Shaping a nanobody against a chytrid ADF-H domain

The target is an ADF-H domain-containing protein from the Chytridiomycetes, and the sequence may cover just one domain.

Target sequence: MIYMLKHSRKAKSNAALILKIDIQSLTVIKDQFFDDAALADIAEELPDSTPRFLVVSYEMKHRDGRISYPLVGIYYNPTGSSTNNRMLYASTSSHLFQKADITGKVFDVTDPEELTDEWMIQKLEASLTRP

Starting nanobody: QVQLAESGGGLVQAGGSLRLSCAASGRDSDLDMMGWFRQAPGKERDFVAGIIGLVGVPYYADSVKGRFTITRDNYKNTLYLQMDSLKPEDTAVYYCKGVSLASLGSLGIEVWGQGTLVTVSS

Predicted complex (target, then binder):
């Protein structure tokens, strides 16, 4: 799934992979995959009280007319999460995104309503203007 | 390639203790998760205990909570399972599992040990 997001041709819109930790099998597994979705549709699938990892191929339309598809990592950590879940996902987050080779574009989200195009563009623009 | 080798199984009386070891060796032995599973005769392989992440947060199945302790020595690259207050129902082949998250797009790379038999007599 991450390989497909990195190397596959993209549709004309966003693609996203939602991941969760499965303790019973001791693995990170796919929770859901979106091949063509608005950020709001992706946000609707986020649980109220359990963390998730997200990998998003975002269709970014630049002011000069260029279109790019940056790969973005999101650590979703809602305020309703238990302490154990917060520790579990936090201890895995940096290692997971580092191994997925997502550098400089990993952002935290605590409320699904934060996941908007305006927010994403602001975060990505701030990331691109550093150095 | 990562290889896992379990040791420490054996026969013990109920109420006794055993310590299992699982040594990780080979290429890319930097595993993101490690754990123990067990399979009793005629049953499915069940989760026993795991250590997840860089900090090494331990998790336990309810049936072993308070009796078993999982630890990981990152320097020796070895996973341990201290089993105390053993019961006959703990009798099983115990397997070590390791997972590397490097291939999340296609499934994580998993590796299993060969298993070590634990027999708890009444």
């Amino acid at each position: 799934m991450i390989y497909m997001l990195k190397h596959s041709r993209k549709a004309k819109s966003n693609a996203a992979l939602i991941l969760k930790i499965d303790i019973q099998s001791l693995t990170v597994i796919k929770d859901q995959f979106f091949d063509d979705a608005a950020l709001a549709d992706i946000a609707e699938e986020l649980p109220d009280s359990t963390p998730r990892f997200l990998v998003v191929s975002y269709e970014m339309k630049h002011r000069d007319g260029r279109i790019s598809y940056p790969l973005v990592g999101i650590y979703y950590n809602p305020t309703g999460s238990s302490t154990n879940n917060r520790m579990l996902y936090a201890s895995t987050s940096s290692h997971l995104f580092q191994k997925a080779d997502i550098t400089g574009k990993v952002f935290d989200v605590t409320d699904p309503e934060e996941l908007t195009d305006e927010w994403m563009i602001q975060k990505l623009e701030a990331s691109l203007t550093r150095p | 390639q990562v290889q896992l080798a379990e040791s420490g199984g054996g026969l013990v009386q109920a109420g006794g203790s055993l310590r299992l070891s699982c040594a990780a060796s080979g290429r890319d032995s930097d595993l993101d998760m490690m754990g123990w599973f067990r399979q009793a005769p005629g049953k499915e392989r069940d989760f026993v205990a795991g250590i997840i992440g860089l900090v090494g947060v331990p998790y336990y199945a309810d049936s072993v909570k308070g009796r078993f302790t999982i630890t990981r020595d990152n320097y020796k690259n070895t996973l341990y399972l201290q089993m105390d207050s053993l019961k006959p129902e703990d009798t099983a082949v115990y397997y070590c599992k390791g997972v590397s998250l490097a291939s999340l797009g296609s499934l994580g790379i998993e590796v299993w040990g060969q298993g070590t038999l634990v027999t708890v007599s009444s």

Residues are numbered sequentially along each chain, without antibody numbering. All structures and outcomes are computed rather than measured, so every verdict on binding is a prediction.

The site combines a stretch from target I23 to V28 with a helical face bearing L88, S91, T92, H95, L96 and K99. Each mutant is built from, and compared with, the current lead, initially the starting nanobody.

What do G35→N and L54→H do together? Binder G35 in CDR1 grazes target L26, and L54 in CDR2 grazes target S91. The mutant ranks far lower, and the model cannot place it reliably. Asparagine may crowd a spot where glycine has no side chain, but histidine could share the blame.

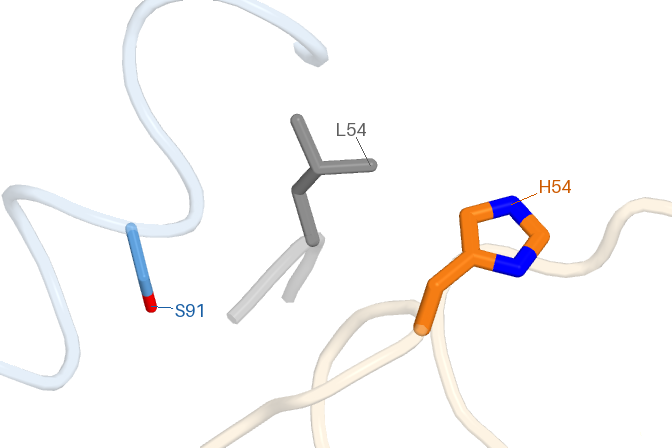
L54→H near target S91, overlaid on the earlier pose, with the old side chain gray, the new one orange and target residues blue. Dashes in these pictures mark polar contacts in a single prediction; the discussion ignores those that don't recur across predictions.

How do L101→F and S103→G fare in CDR3? Binder L101 rests against target L96, while S103 has no consistent partner. The pair is predicted to be beneficial and enters the current lead. F101 reaches target V28, T92, H95, L96 and K99, G103 brushes K99 and A100, and binder L107 now meets L19 and V28. The broad ring probably fills the space between strand and helix better, though glycine may also help the loop settle.

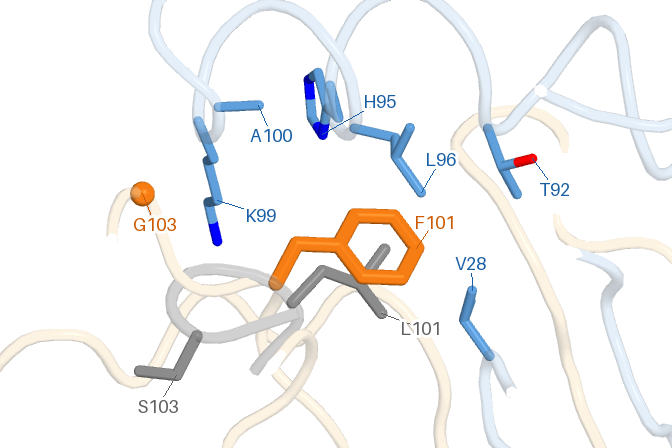
L101→F and S103→G with target V28, T92, H95, L96, K99 and A100.

What about G35→L with G53→R? These binder glycines lie in light contact with target L26 and S91, respectively. The predicted loss is large, and no dependable pose emerges. Both mutants that enlarge position 35 lose their pose, which suggests little room there, although neither tests it alone.

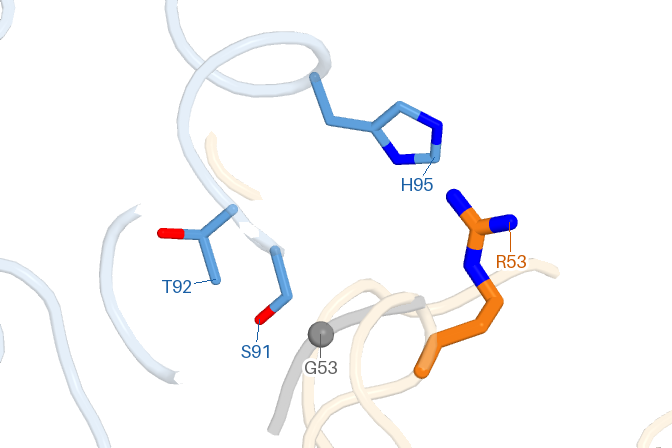
G53→R, overlaid on the earlier pose, near target S91, T92 and H95.

What follows from M33→L, V55→Y and L104→Y? Binder M33 lies against target L26 and T27, V55 has no regular contact, and L104 meets target Y3 and K6. This mutant comes out behind in the prediction. L33 keeps methionine's partners, but neither tyrosine finds a lasting one, and binder L107 loses V28. Weaker CDR3 packing is a plausible cause.

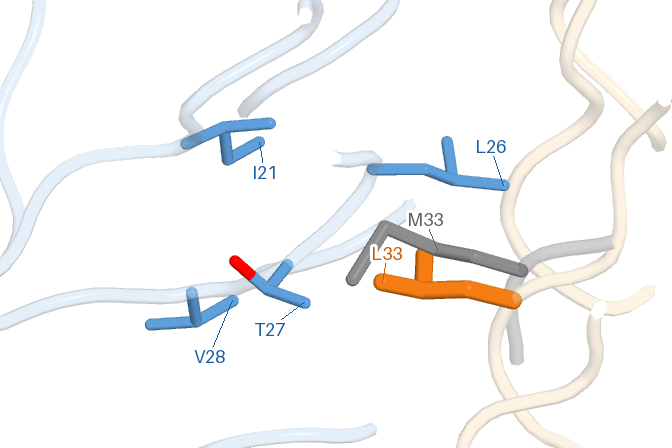
M33→L beside target I21, L26, T27 and V28.

How does CDR2 respond to L54→P, V55→L and V57→L? Binder L54 and V57 only skim target S91 and M87, respectively, and V55 makes no stable contact. The mutant ranks higher and becomes the current lead. P54 sits against target S91 and H95, L55 against S91 and L57 against M87, although binder L107 loses V28. Longer leucines and a stiffening proline may together seat the loop more closely on the helix.

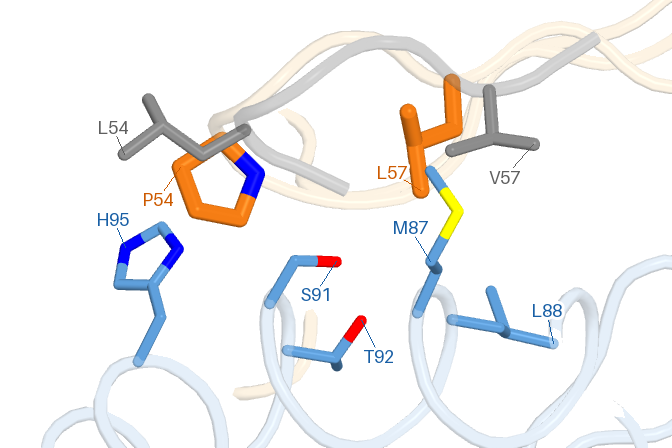
L54→P and V57→L with target M87, L88, S91, T92 and H95.

What happens with L31→F, L104→S and S106→L? Binder L31 has no steady partner, L104 now nestles among target I2, V28 and L96, and S106 grazes Y3. The combination is predicted to be deleterious. Neither F31 nor S104 holds a contact, while L106 takes up target I2, L19 and L96, and binder D32 presses against H95. A leucine two positions along apparently does not make up for the one removed.

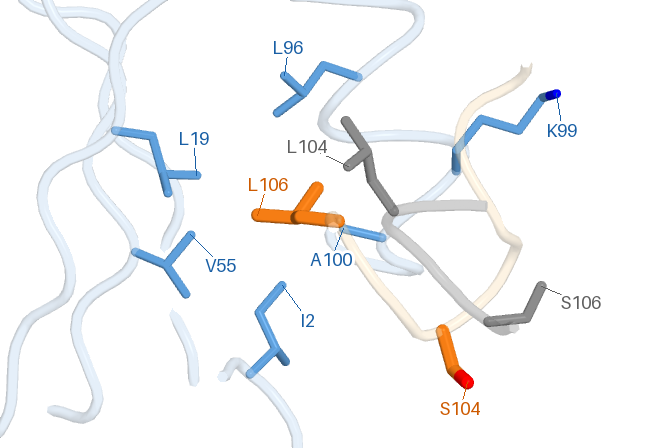
L104→S and S106→L near target I2, L19 and L96, with the old binder overlaid on the new pose.

What does Y59→E do alone? This CDR2 tyrosine leans on target I23 and L88. The mutant ranks lower. Glutamate keeps I23 but loses L88, and a charged side chain is probably a poor replacement for a ring covering two nonpolar residues.

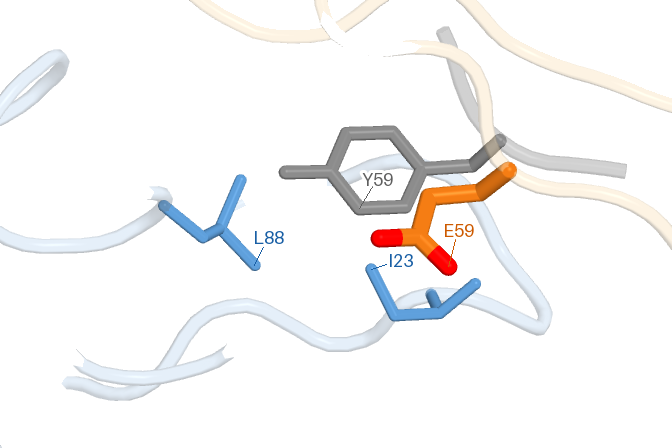
Y59→E beside target I23 and L88.

Where do M33→F, Y59→H and A102→D take the design? Binder M33 contacts target L26 and T27, Y59 covers I23 and L88, and A102 brushes K99. The mutant falls far behind in the prediction. F33 adds target V28 and T92, H59 keeps tyrosine's partners, D32 lies closer on H95, and D102 engages nothing consistently. Binder F101 loses T92 and L55 loses S91, so the new ring at 33 may displace neighbours, though the contacts hardly explain so large a drop.

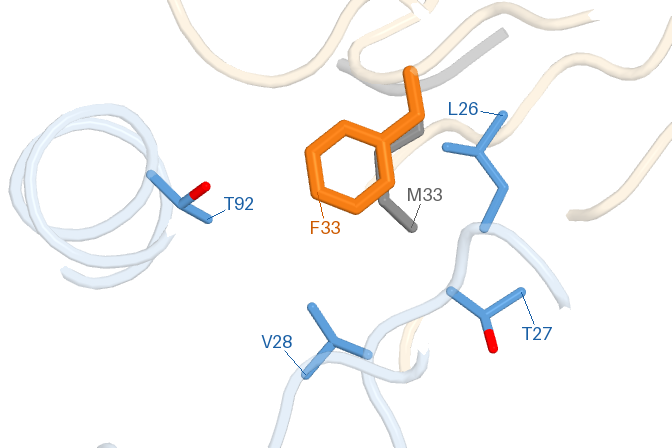
M33→F with target L26, T27, V28 and T92.

What comes of L55→S, A102→E and L104→I? Binder L55 rests on target S91, A102 skims K99, and L104 touches I2, V28 and L96. The result is a predicted loss. S55 only grazes S91, E102 forms no salt bridge with K99, and I104 merely brushes target M1, although binder L107 regains V28. Thinner packing in both loops is the likely cost.

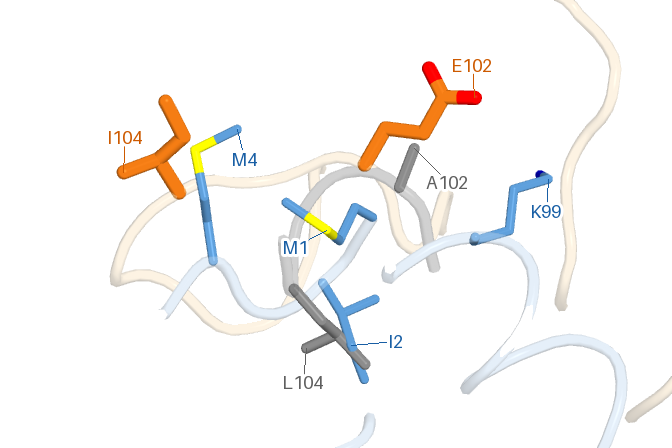
L104→I and A102→E near target M1, I2, M4 and K99, with the old binder overlaid on the new pose.

What is the effect of K97→Q with G105→L? Binder K97 in CDR3 hydrogen-bonds to the backbone of target S25 and L26, and G105 lies lightly against I2 and Y3. The mutant ranks much lower, with its placement left uncertain. Glutamine is shorter and uncharged and may miss those backbone oxygens, while leucine could crowd the target's N-terminus.

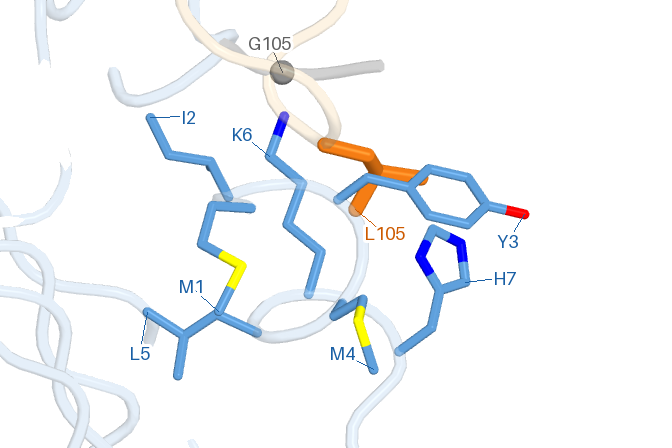
G105→L, overlaid on the earlier pose, beside target residues M1 to H7.

And D30→F with K97→T? Binder D30 in CDR1 grazes target K99, while K97 makes its bonds to the S25 and L26 backbone. The prediction is strongly deleterious, again without a trustworthy pose. Threonine is probably too short to replace lysine's reach. Both K97 mutants point to an anchoring role, though each carries another substitution.

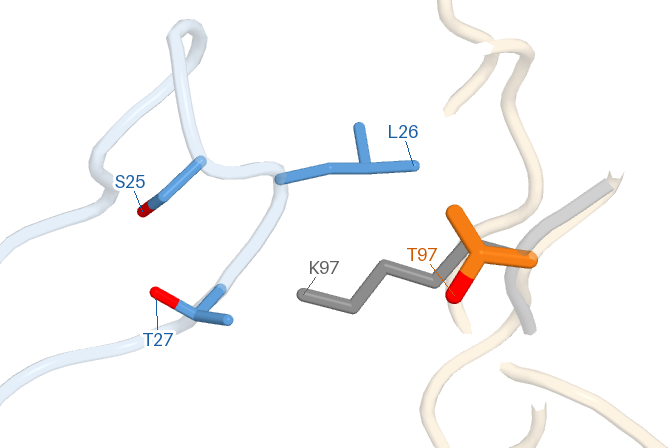
K97→T, overlaid on the earlier pose, near target S25, L26 and T27.

How does D32→Y compare? Binder D32 hydrogen-bonds to target H95 and forms a salt bridge with K99. The substitution comes out behind in the prediction. Tyrosine bonds to the T92 backbone and lies against T92 and H95, while binder F101, L107 and E110 gain contact with H95, V28 and T27, respectively. These additions seemingly fail to repay the loss of aspartate's polar pairing.

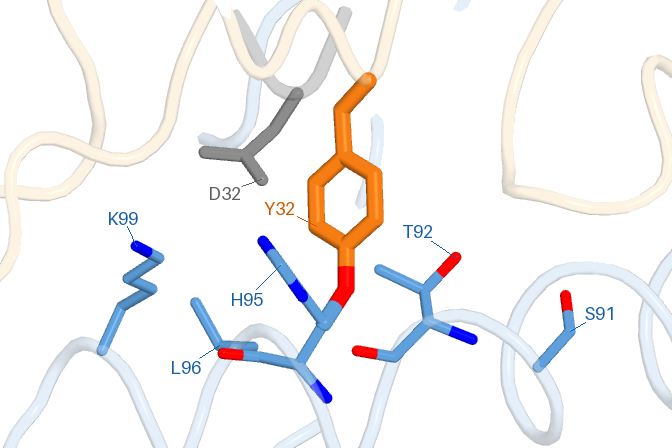
D32→Y with target S91, T92, H95, L96 and K99.

What if M33→F is paired with L104→P? Binder M33 adjoins target L26 and T27, and L104 adjoins I2, V28 and L96. The mutant ranks lower. F33 spreads onto target I21, V28 and T92 as well, and binder L107 and E110 pick up I2 and T27, but P104 has no lasting contact. As with the other replacements at 104, lost leucine packing may be responsible, though that is never isolated.

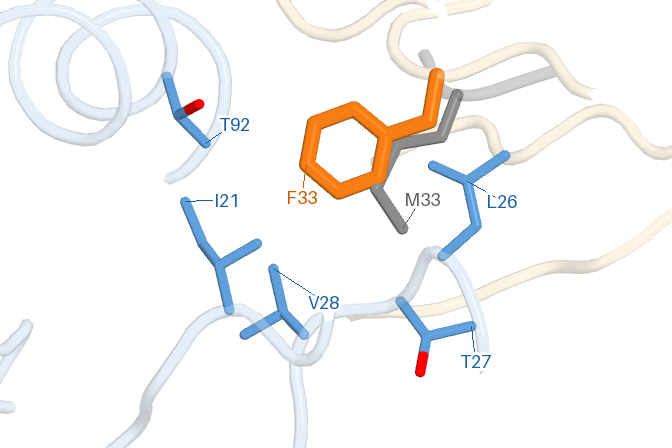
M33→F among target I21, L26, T27, V28 and T92.

What does P54→S change? The binder's proline sits against target S91 and H95. The substitution is predicted to be neutral, and the current lead keeps proline. Serine hydrogen-bonds to the S91 backbone through both its own backbone and its side chain, plausibly an even trade for proline's packing.

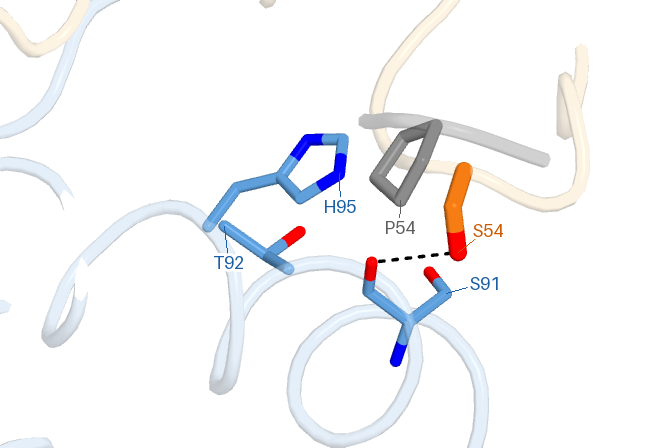
P54→S near target S91, T92 and H95.

How does G108→V play out? This CDR3 glycine has no regular contact with the target. The substitution brings a predicted gain and joins the current lead. Valine meets target V28 and binder F101 gains H95, so added nonpolar contact is the likely reason. Binder D32 loses its salt bridge with K99, suggesting that this bridge is dispensable.

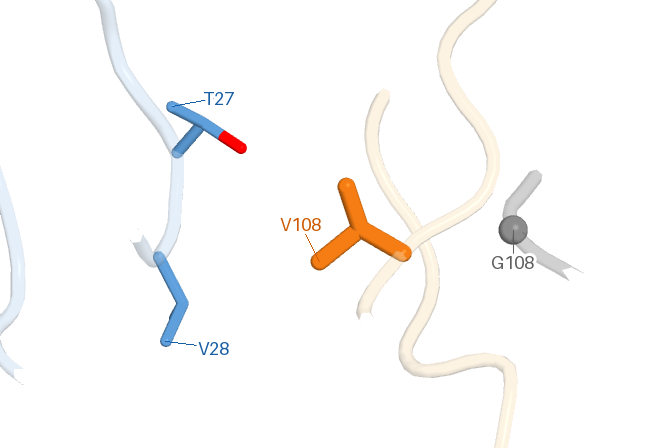
G108→V near target T27 and V28, with the old binder overlaid on the new pose.

What about L31→A with G53→Y? Binder L31 has no consistent partner, and G53 now skims target T92. The mutant comes out ahead in the prediction, and both substitutions are kept. A31 still makes no stable contact and Y53 only grazes T92, so their own contacts do not explain the result. Binder L104 gains contact with target I2, V55 and A100, hinting at an indirect shift in the loops.

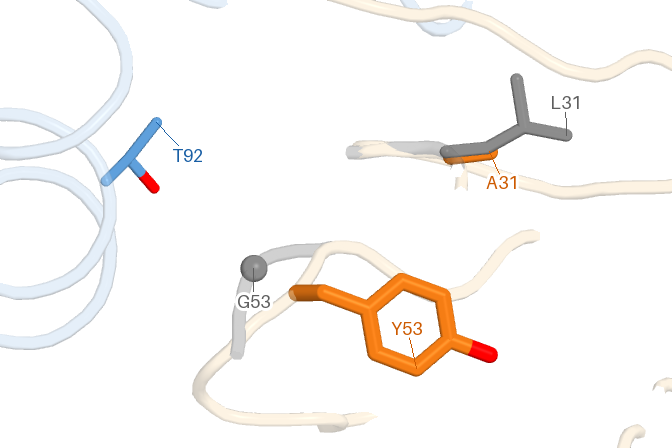
G53→Y and L31→A, with target T92.

That mutant is the best design overall, ranking far higher than the start with a confidently predicted interface. It carries L31→A, G53→Y, L54→P, V55→L, V57→L, L101→F, S103→G and G108→V.

Final nanobody: QVQLAESGGGLVQAGGSLRLSCAASGRDSDADMMGWFRQAPGKERDFVAGIIYPLGLPYYADSVKGRFTITRDNYKNTLYLQMDSLKPEDTAVYYCKGVSFAGLGSLVIEVWGQGTLVTVSS

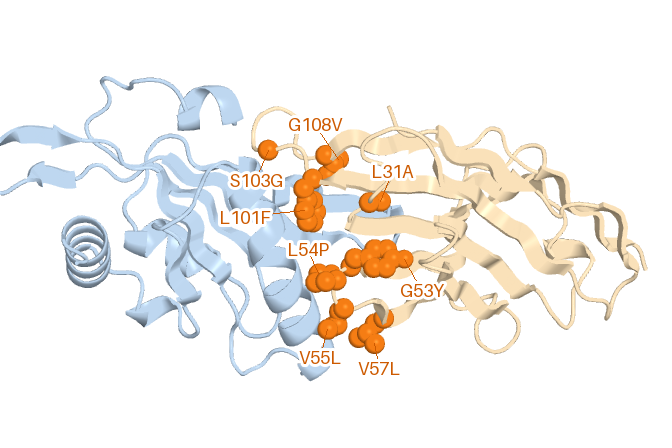
The final complex, with the target pale blue, the binder pale orange and side chains that differ from the start as orange spheres.

What does this target want from a binder? The predictions favor broad nonpolar coverage with well-placed polar anchors. Binder F101 spans target V28 and the helix from T92 to K99, leucines at 104 and 107 reach the I2 region, and valine suits 108 better than glycine. M33 and the framework's F37 and F47 cover the stretch around target L26, while I52 and Y59 cover L88. Along the helix, the predictions favor leucine at 55 and accept proline or serine at 54. The polar anchors are binder K97 on the S25 and L26 backbone and D32 on H95, joined by E110 on T27.

The predictions argue against glutamate at 59 and tyrosine at 32. Less certainly, because these substitutions come in groups, they discourage enlarging G35 or G105, replacing M33, K97 or L104, and adding an acid at 102. Extra contacts alone do not ensure a predicted gain, particularly when existing ones are given up.